Student: The target is a bacterial very short patch repair endonuclease, with this sequence: MTDTISSTDRSKLMGRIRNKNTGPELAVRKALHAAGFRFRLHRRDLPGRPDIVLPRLRLAIFVHGCFWHGHDCRRGKLPDDNAEFWVEKIDRNKSRDVAAQAALSQAGWTVETIWQCQLKNGLEPLIERLRRVRERRSRNLQDR

The binder is a nanobody, which starts as: EVQLVESGGGLVQAGGSLRLSCVASGIDVDDSPLAWYRQPPGNERDWVATIFDDVLKYADSVKGRFTVSRDNAKNTLYLQMNSLEPEDTATYYCWDHFDKIWGQGTLVTVSS

Here is the predicted structure of the unmutated complex.
Amino acid sequence: MTDTISSTDRSKLMGRIRNKNTGPELAVRKALHAAGFRFRLHRRDLPGRPDIVLPRLRLAIFVHGCFWHGHDCRRGKLPDDNAEFWVEKIDRNKSRDVAAQAALSQAGWTVETIWQCQLKNGLEPLIERLRRVRERRSRNLQDR
Amino acid sequence: EVQLVESGGGLVQAGGSLRLSCVASGIDVDDSPLAWYRQPPGNERDWVATIFDDVLKYADSVKGRFTVSRDNAKNTLYLQMNSLEPEDTATYYCWDHFDKIWGQGTLVTVSS
């Protein structure tokens, strides 16, 4: 099964983040593809249903919208209207995130998170970390 | 620069309908929590409705009568107001939560 970059919405990838399920995720997938990584999408059988999975590296990537996942940045600040509604909804999402990361770690997965606000500056460092994981796994397999 | 421009206000008789528009520039309408507020004459600004992604929230006073929606192609937020009452008379404002920007407002007057 091959992983592909299927969206042609290039302007959204280079501009502001538009849709929670397409724009930021597509930017990460494009960077992974360009760097030669093979990945699977939307593994529903894993804790937290990671957006992107690299099975060979046993690595899961969450691409989080800053608002809905409560990031400590400008875009994570909640509206003042209906304060109880917003706080409860975001706290529930954050609790799910913590539980999912813990479950994945206990199952031997490496978990990476990239935030919506970090796409422009965070993709290359993420790719570099993934290269190091790939090198480490190749060396470990070779030493066996 | 982010700008929000409201339009569509006017005089309408009780029971009538109006649709307000908020045209955005410098931001896409689906990229921030956007809200409608209203300021009745001589009163403070009251929250009316908020939309972000698939979440829609309305003040109790307008539920069932007002509907917020977006048209991404026109970069416009709408407020459809039905079954208008004299108590709905106010200047209506569009609000961008992330950028902390108000529109200039559009006046709605509902005659008894």

Where do they meet?

Tutor: At a patch of target loops and helices that includes aromatic Phe67, Trp68, Phe85 and Trp86, basic Arg74, Arg75 and Lys77, and Leu78, Pro79, Asp81 and Asn82. The nanobody uses all three CDR loops and some framework. Numbering runs sequentially along each chain, without an antibody scheme. All structures and effects of changes here are inferred from computation, not measured.

Student: Binder Leu56, in CDR2, has no stable contact with the target. How would you describe the impact of Leu56Ile on binding?

Tutor: Negligible, the prediction suggests, so the starting design stays the incumbent. Ile56 finds no lasting contact either, which may explain the tolerance, although the pose shifts and binder Asp53 stops packing against target Trp68.

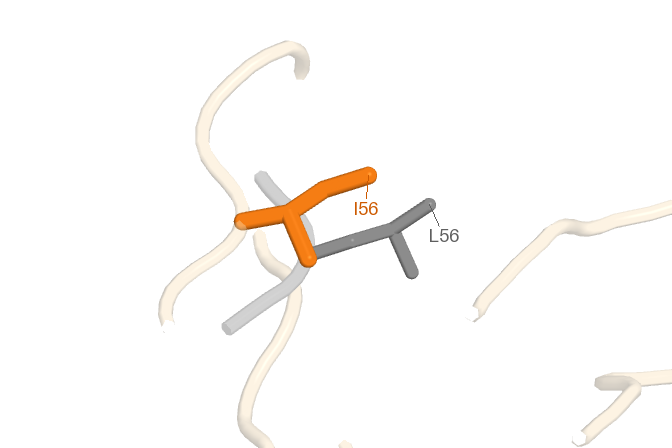
Leu56Ile, with the old side chain gray and the new one orange; target residues, blue in close-ups, are too distant to appear here. Only one of the repeated predictions is pictured each time, with dashes for its possible hydrogen bonds; a bond that most other predictions lack is treated as absent in the text.

Student: Binder Asp31, in CDR1, holds target Arg75 through a salt bridge and a backbone hydrogen bond. What is the expected outcome of Asp31Tyr?

Tutor: Probably much weaker binding. No reliable pose emerges. A neutral ring cannot replace the charge pairing with the arginine, and its bulk may also be hard to accommodate.

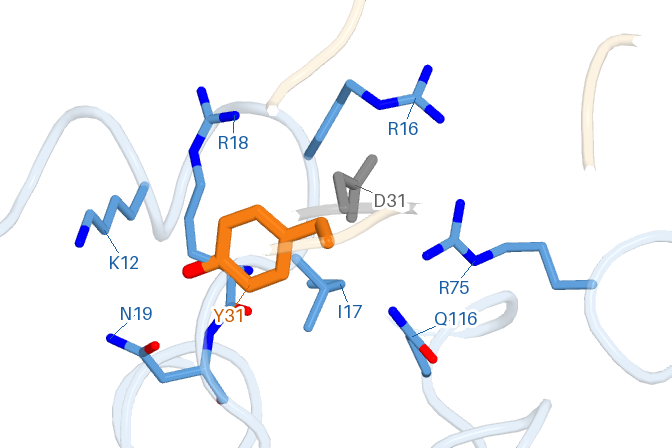
Asp31Tyr, with target residues including Arg16, Arg18, Arg75 and Gln116.

Student: Binder Asp53, in CDR2, hydrogen-bonds to target Trp68 and rests against it. Does the binder attach better after Asp53Arg?

Tutor: No, it is predicted to attach less well. Arg53 lies against target Asn21 and Trp68, but the hydrogen bond is gone. Aspartate can accept a bond from tryptophan's ring NH, whereas arginine's side chain is a donor, which plausibly explains the loss.

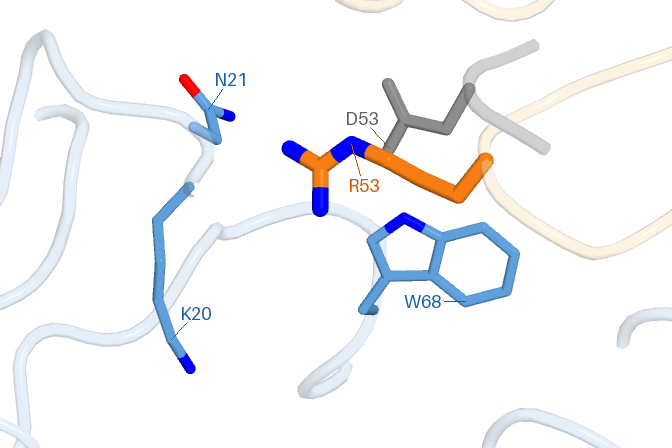
Asp53Arg, with target Lys20, Asn21 and Trp68.

Student: Binder Phe98, in CDR3, sits against target Phe67 and Arg75, while its backbone hydrogen-bonds to Arg74. Is Phe98Val predicted to be the better binder?

Tutor: No, predicted far worse, with no trustworthy placement on the target. Short, branched valine probably cannot cover the surface that a flat ring spans.

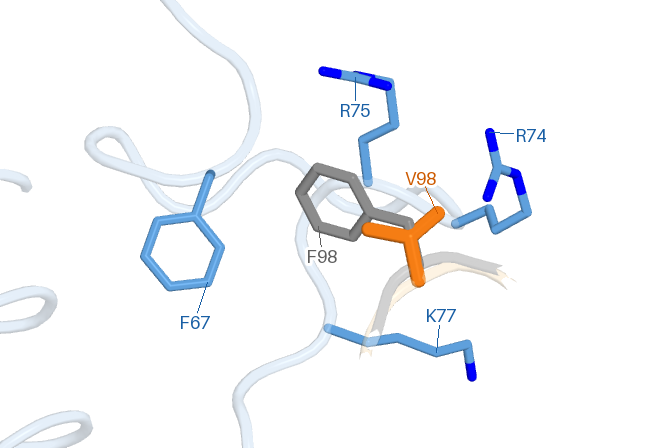
Phe98Val, with target Phe67, Arg74, Arg75 and Lys77.

Student: Binder Val55, in CDR2, nestles among target Trp68, Phe85 and Trp86. What is the impact of Val55Gly?

Tutor: Negative for predicted binding. The pose moves, and Gly55 only grazes those rings and target Lys89. Removing the side chain likely leaves a hydrophobic hollow unfilled and loosens the loop.

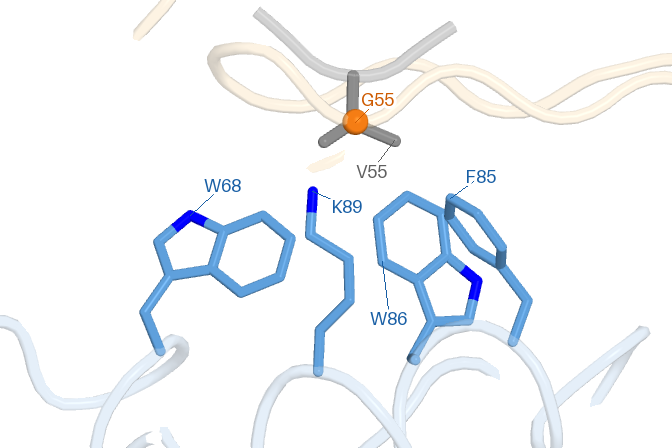
Val55Gly, with target Trp68, Phe85, Trp86 and Lys89.

Student: Back at binder Leu56, which lacks a consistent target partner, what is expected from Leu56Thr?

Tutor: Probably unchanged binding, so the incumbent stays. The pose shifts, but Thr56 also makes no persistent contact. With both isoleucine and polar threonine tolerated, this side chain seems to contribute little to the interface.

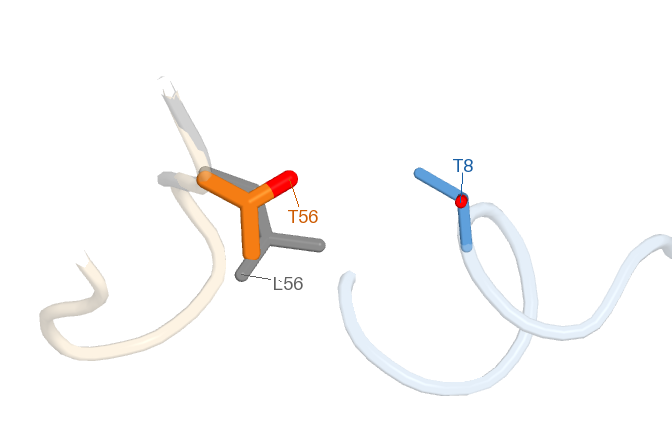
Leu56Thr, with target Thr8.

Student: Asp53Leu replaces the binder aspartate that touches and hydrogen-bonds to target Trp68. Does this design attach better?

Tutor: No, it is predicted to attach far less well, and its position is uncertain. Leucine has roughly aspartate's shape but no polar atoms in its side chain. Together with the arginine result, that suggests the hydrogen bond matters more than simply occupying the space.

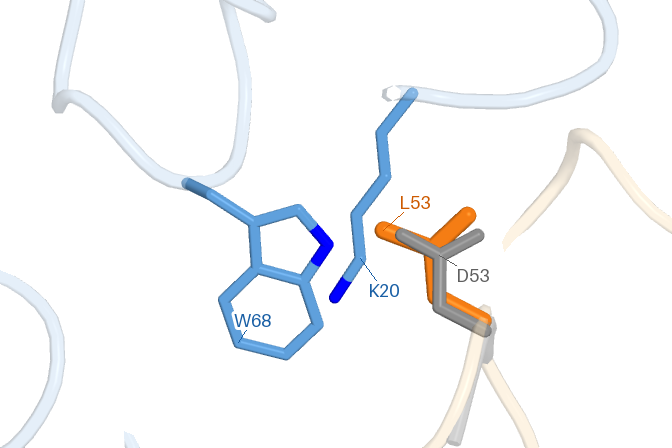
Asp53Leu, with target Lys20 and Trp68.

Student: Binder Lys100, in CDR3, has no lasting contact with the target. Is Lys100Glu predicted to be the better binder?

Tutor: Yes, predicted better, and it becomes the incumbent, so Glu100 is carried forward. The pose shifts, and Glu100 forms a salt bridge with target Lys77. Reversing the charge beside this basic stretch probably trades repulsion for attraction.

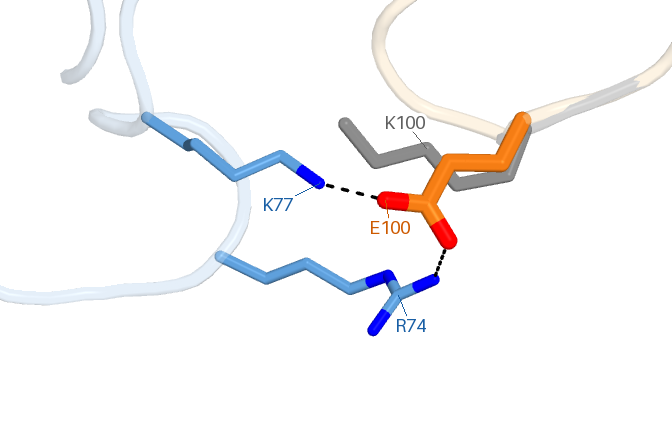
Lys100Glu, with target Arg74 and Lys77.

Student: In this incumbent, binder Phe98 still leans on target Phe67 and Arg75. How would you describe the impact of Phe98Tyr?

Tutor: Negative, according to the prediction. Tyr98 keeps both contacts and makes a backbone hydrogen bond to target Arg74, but the pose shifts and binder Asp31 loses its backbone bond to target Arg75. Making room for the hydroxyl may disturb that neighboring interaction.

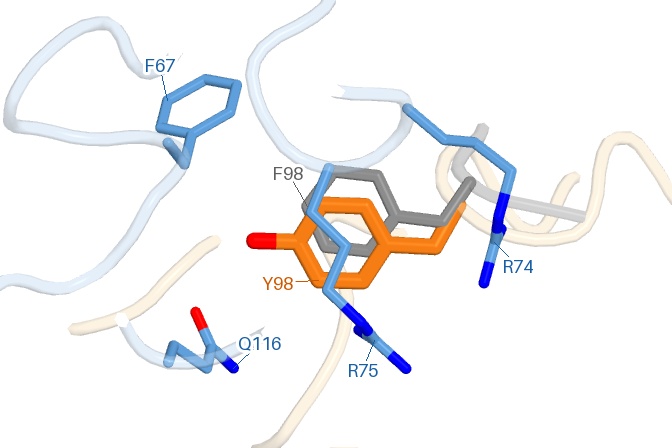
Phe98Tyr, with target Phe67, Arg74, Arg75 and Gln116.

Student: What is the expected outcome of Val55Pro, at the binder valine lodged against target Trp68, Phe85 and Trp86?

Tutor: Probably greatly diminished binding. There is no dependable pose to inspect. Proline is nonpolar, but it constrains the backbone and removes its NH. Like glycine, it may fail to present the shape these rings accommodate.

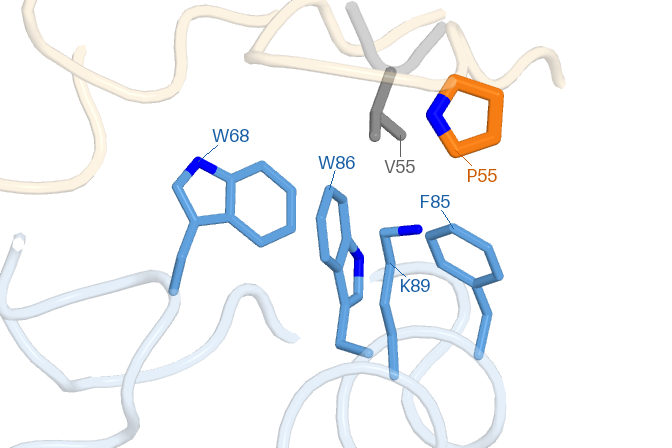
Val55Pro, with target Trp68, Phe85, Trp86 and Lys89.

Student: Binder His97, in CDR3, hydrogen-bonds to the backbone of target Lys77 and touches both Lys77 and Pro79. Does the binder attach better after His97Gln?

Tutor: No, it is expected to attach much less well, and no convincing complex results. Glutamine can form hydrogen bonds too, so polarity alone seems insufficient. Histidine's rigid ring may position the bond while also supplying packing.

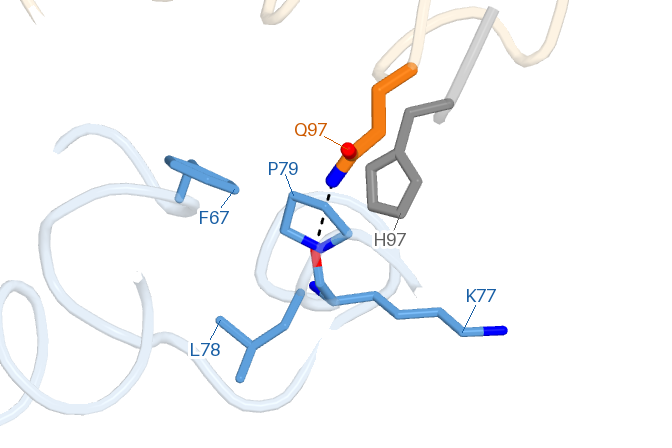
His97Gln, with target Phe67, Lys77, Leu78 and Pro79.

Student: Binder Asp30, in CDR1, has a salt bridge to target Lys20 in the incumbent. Is Asp30Ser predicted to be better?

Tutor: No, predicted comparable, and the change is not kept. The pose shifts, the bridge disappears, and Ser30 merely brushes target Asn21. Perhaps the bridge is worth little because water competes for both charges.

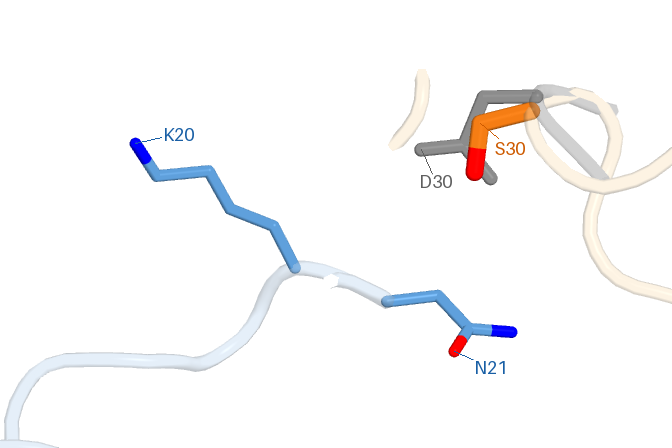
Asp30Ser, with target Lys20 and Asn21.

Student: His97Arg replaces the binder ring that meets target Lys77 and Pro79. What is its impact?

Tutor: Strongly negative for predicted binding, with no reliable arrangement of the two proteins. Arginine is longer and brings positive charge to an already basic stretch, and either could interfere.

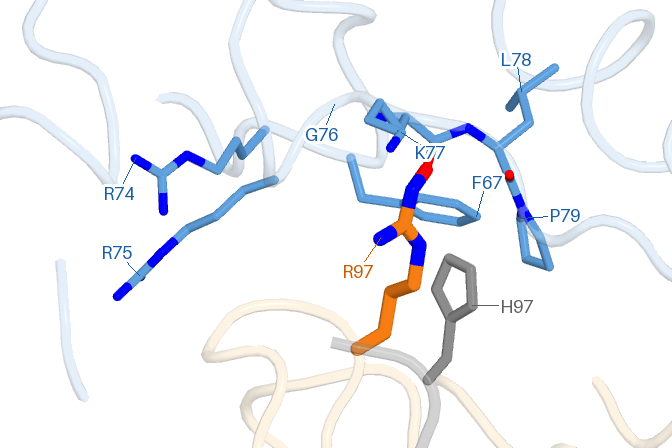
His97Arg, with target residues including Arg74, Arg75, Lys77 and Pro79.

Student: What is expected from His97Tyr, at that same binder histidine bonded to the target's Lys77 backbone?

Tutor: Probably much weaker binding, again without a credible pose. Aromatic character alone does not seem enough either. The glutamine, arginine and tyrosine results point to histidine's particular combination of size and hydrogen-bond geometry.

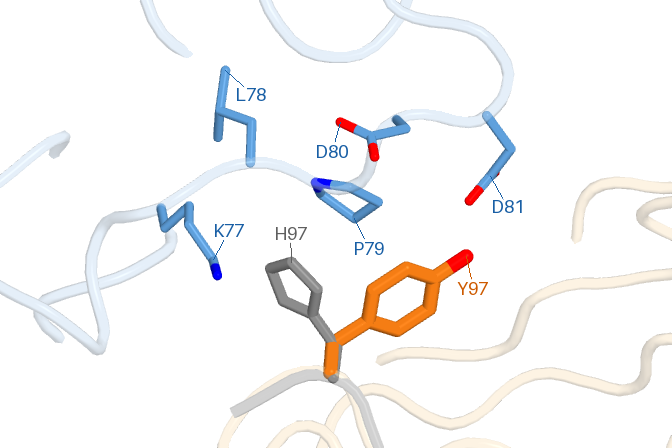
His97Tyr, with target Lys77, Leu78, Pro79, Asp80 and Asp81.

Student: Binder Asp53 still touches and hydrogen-bonds to target Trp68. With Glu100 present, does Asp53Leu make the binder attach better?

Tutor: No, predicted attachment is far poorer here too, and the binder cannot be placed with confidence. The added salt bridge in CDR3 apparently cannot make up for losing this aspartate.

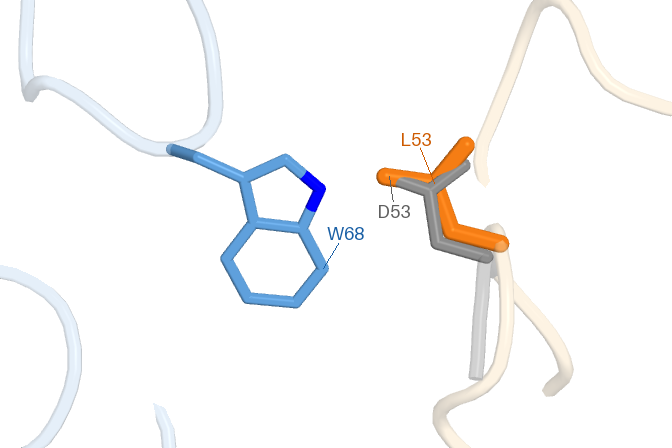
Asp53Leu, with target Trp68.

Student: Phe98Glu replaces the binder ring lying against target Phe67 and Arg75. Is that design predicted to bind better?

Tutor: No, predicted far worse, with no well-defined pose. An acid might seem suited to the nearby arginines, but charge probably cannot substitute for the ring's broad nonpolar contact.

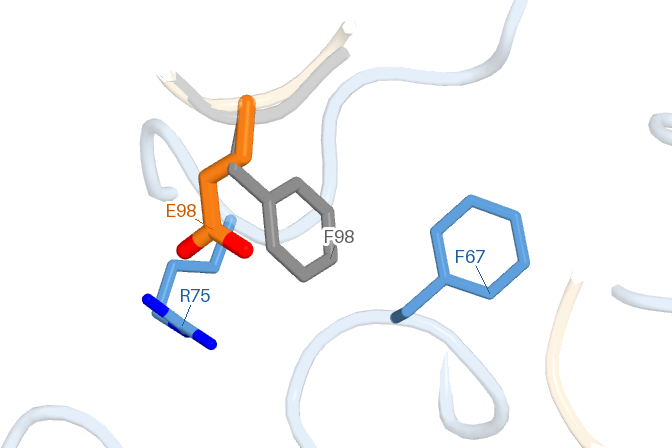
Phe98Glu, with target Phe67 and Arg75.

Student: Binder Pro33, in CDR1, touches target Phe67. How would you describe the impact of Pro33Phe?

Tutor: Positive for predicted binding, making this the new incumbent. Phe33 keeps target Phe67 and also reaches Pro79 and Trp86, plausibly filling hydrophobic space that proline leaves open. The pose shifts as well: binder Tyr37 gains a hydrogen bond to target Asp81, while binder Asp53 loses its packing against target Trp68 but keeps the hydrogen bond.

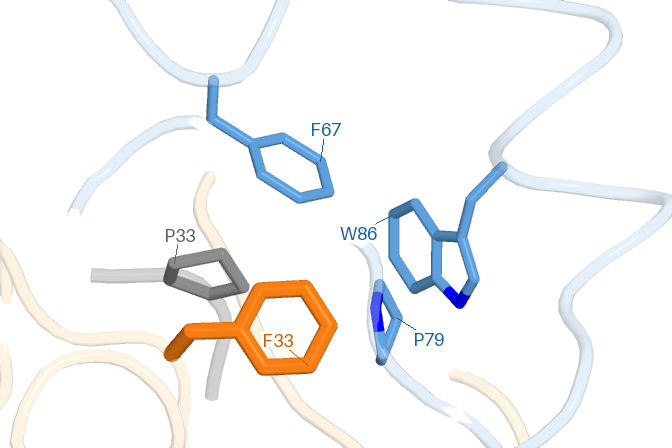
Pro33Phe, with target Phe67, Pro79 and Trp86.

Student: Which design is best overall?

Tutor: Lys100Glu+Pro33Phe. It is predicted to bind far better than the start, though confidence in its modelled interface is moderate. Its sequence is: EVQLVESGGGLVQAGGSLRLSCVASGIDVDDSFLAWYRQPPGNERDWVATIFDDVLKYADSVKGRFTVSRDNAKNTLYLQMNSLEPEDTATYYCWDHFDEIWGQGTLVTVSS

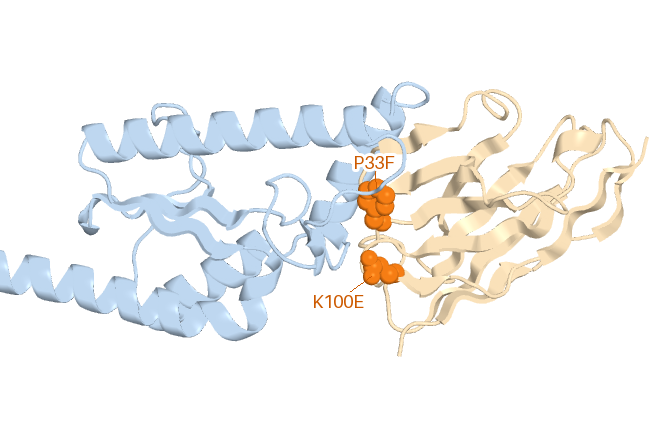
The whole final complex, with the target pale blue, the binder pale orange, and binder Phe33 and Glu100 as orange spheres.

Student: So what does this target want from a binder?

Tutor: The predictions favor well-fitted nonpolar side chains on its aromatic surface: binder Phe33 against target Phe67, Pro79 and Trp86, binder Val55 among target Trp68, Phe85 and Trp86, and binder Phe98 against target Phe67 and Arg75.

Around these, they favor specific polar partners. Binder Asp31 and Glu100 pair with target Arg75 and Lys77, respectively, while binder Asp53 and His97 hydrogen-bond to target Trp68 and the Lys77 backbone. Binder Tyr37, Trp47, Phe52 and Lys57 also make contact, but no change tests their importance.

On the binder, the predictions argue against tyrosine at 31, arginine or leucine at 53, glycine or proline at 55, and a return to positive charge at 100. They also discourage replacing His97 or Phe98, even with similar residues, while the changes tried at 30 and 56 make little difference.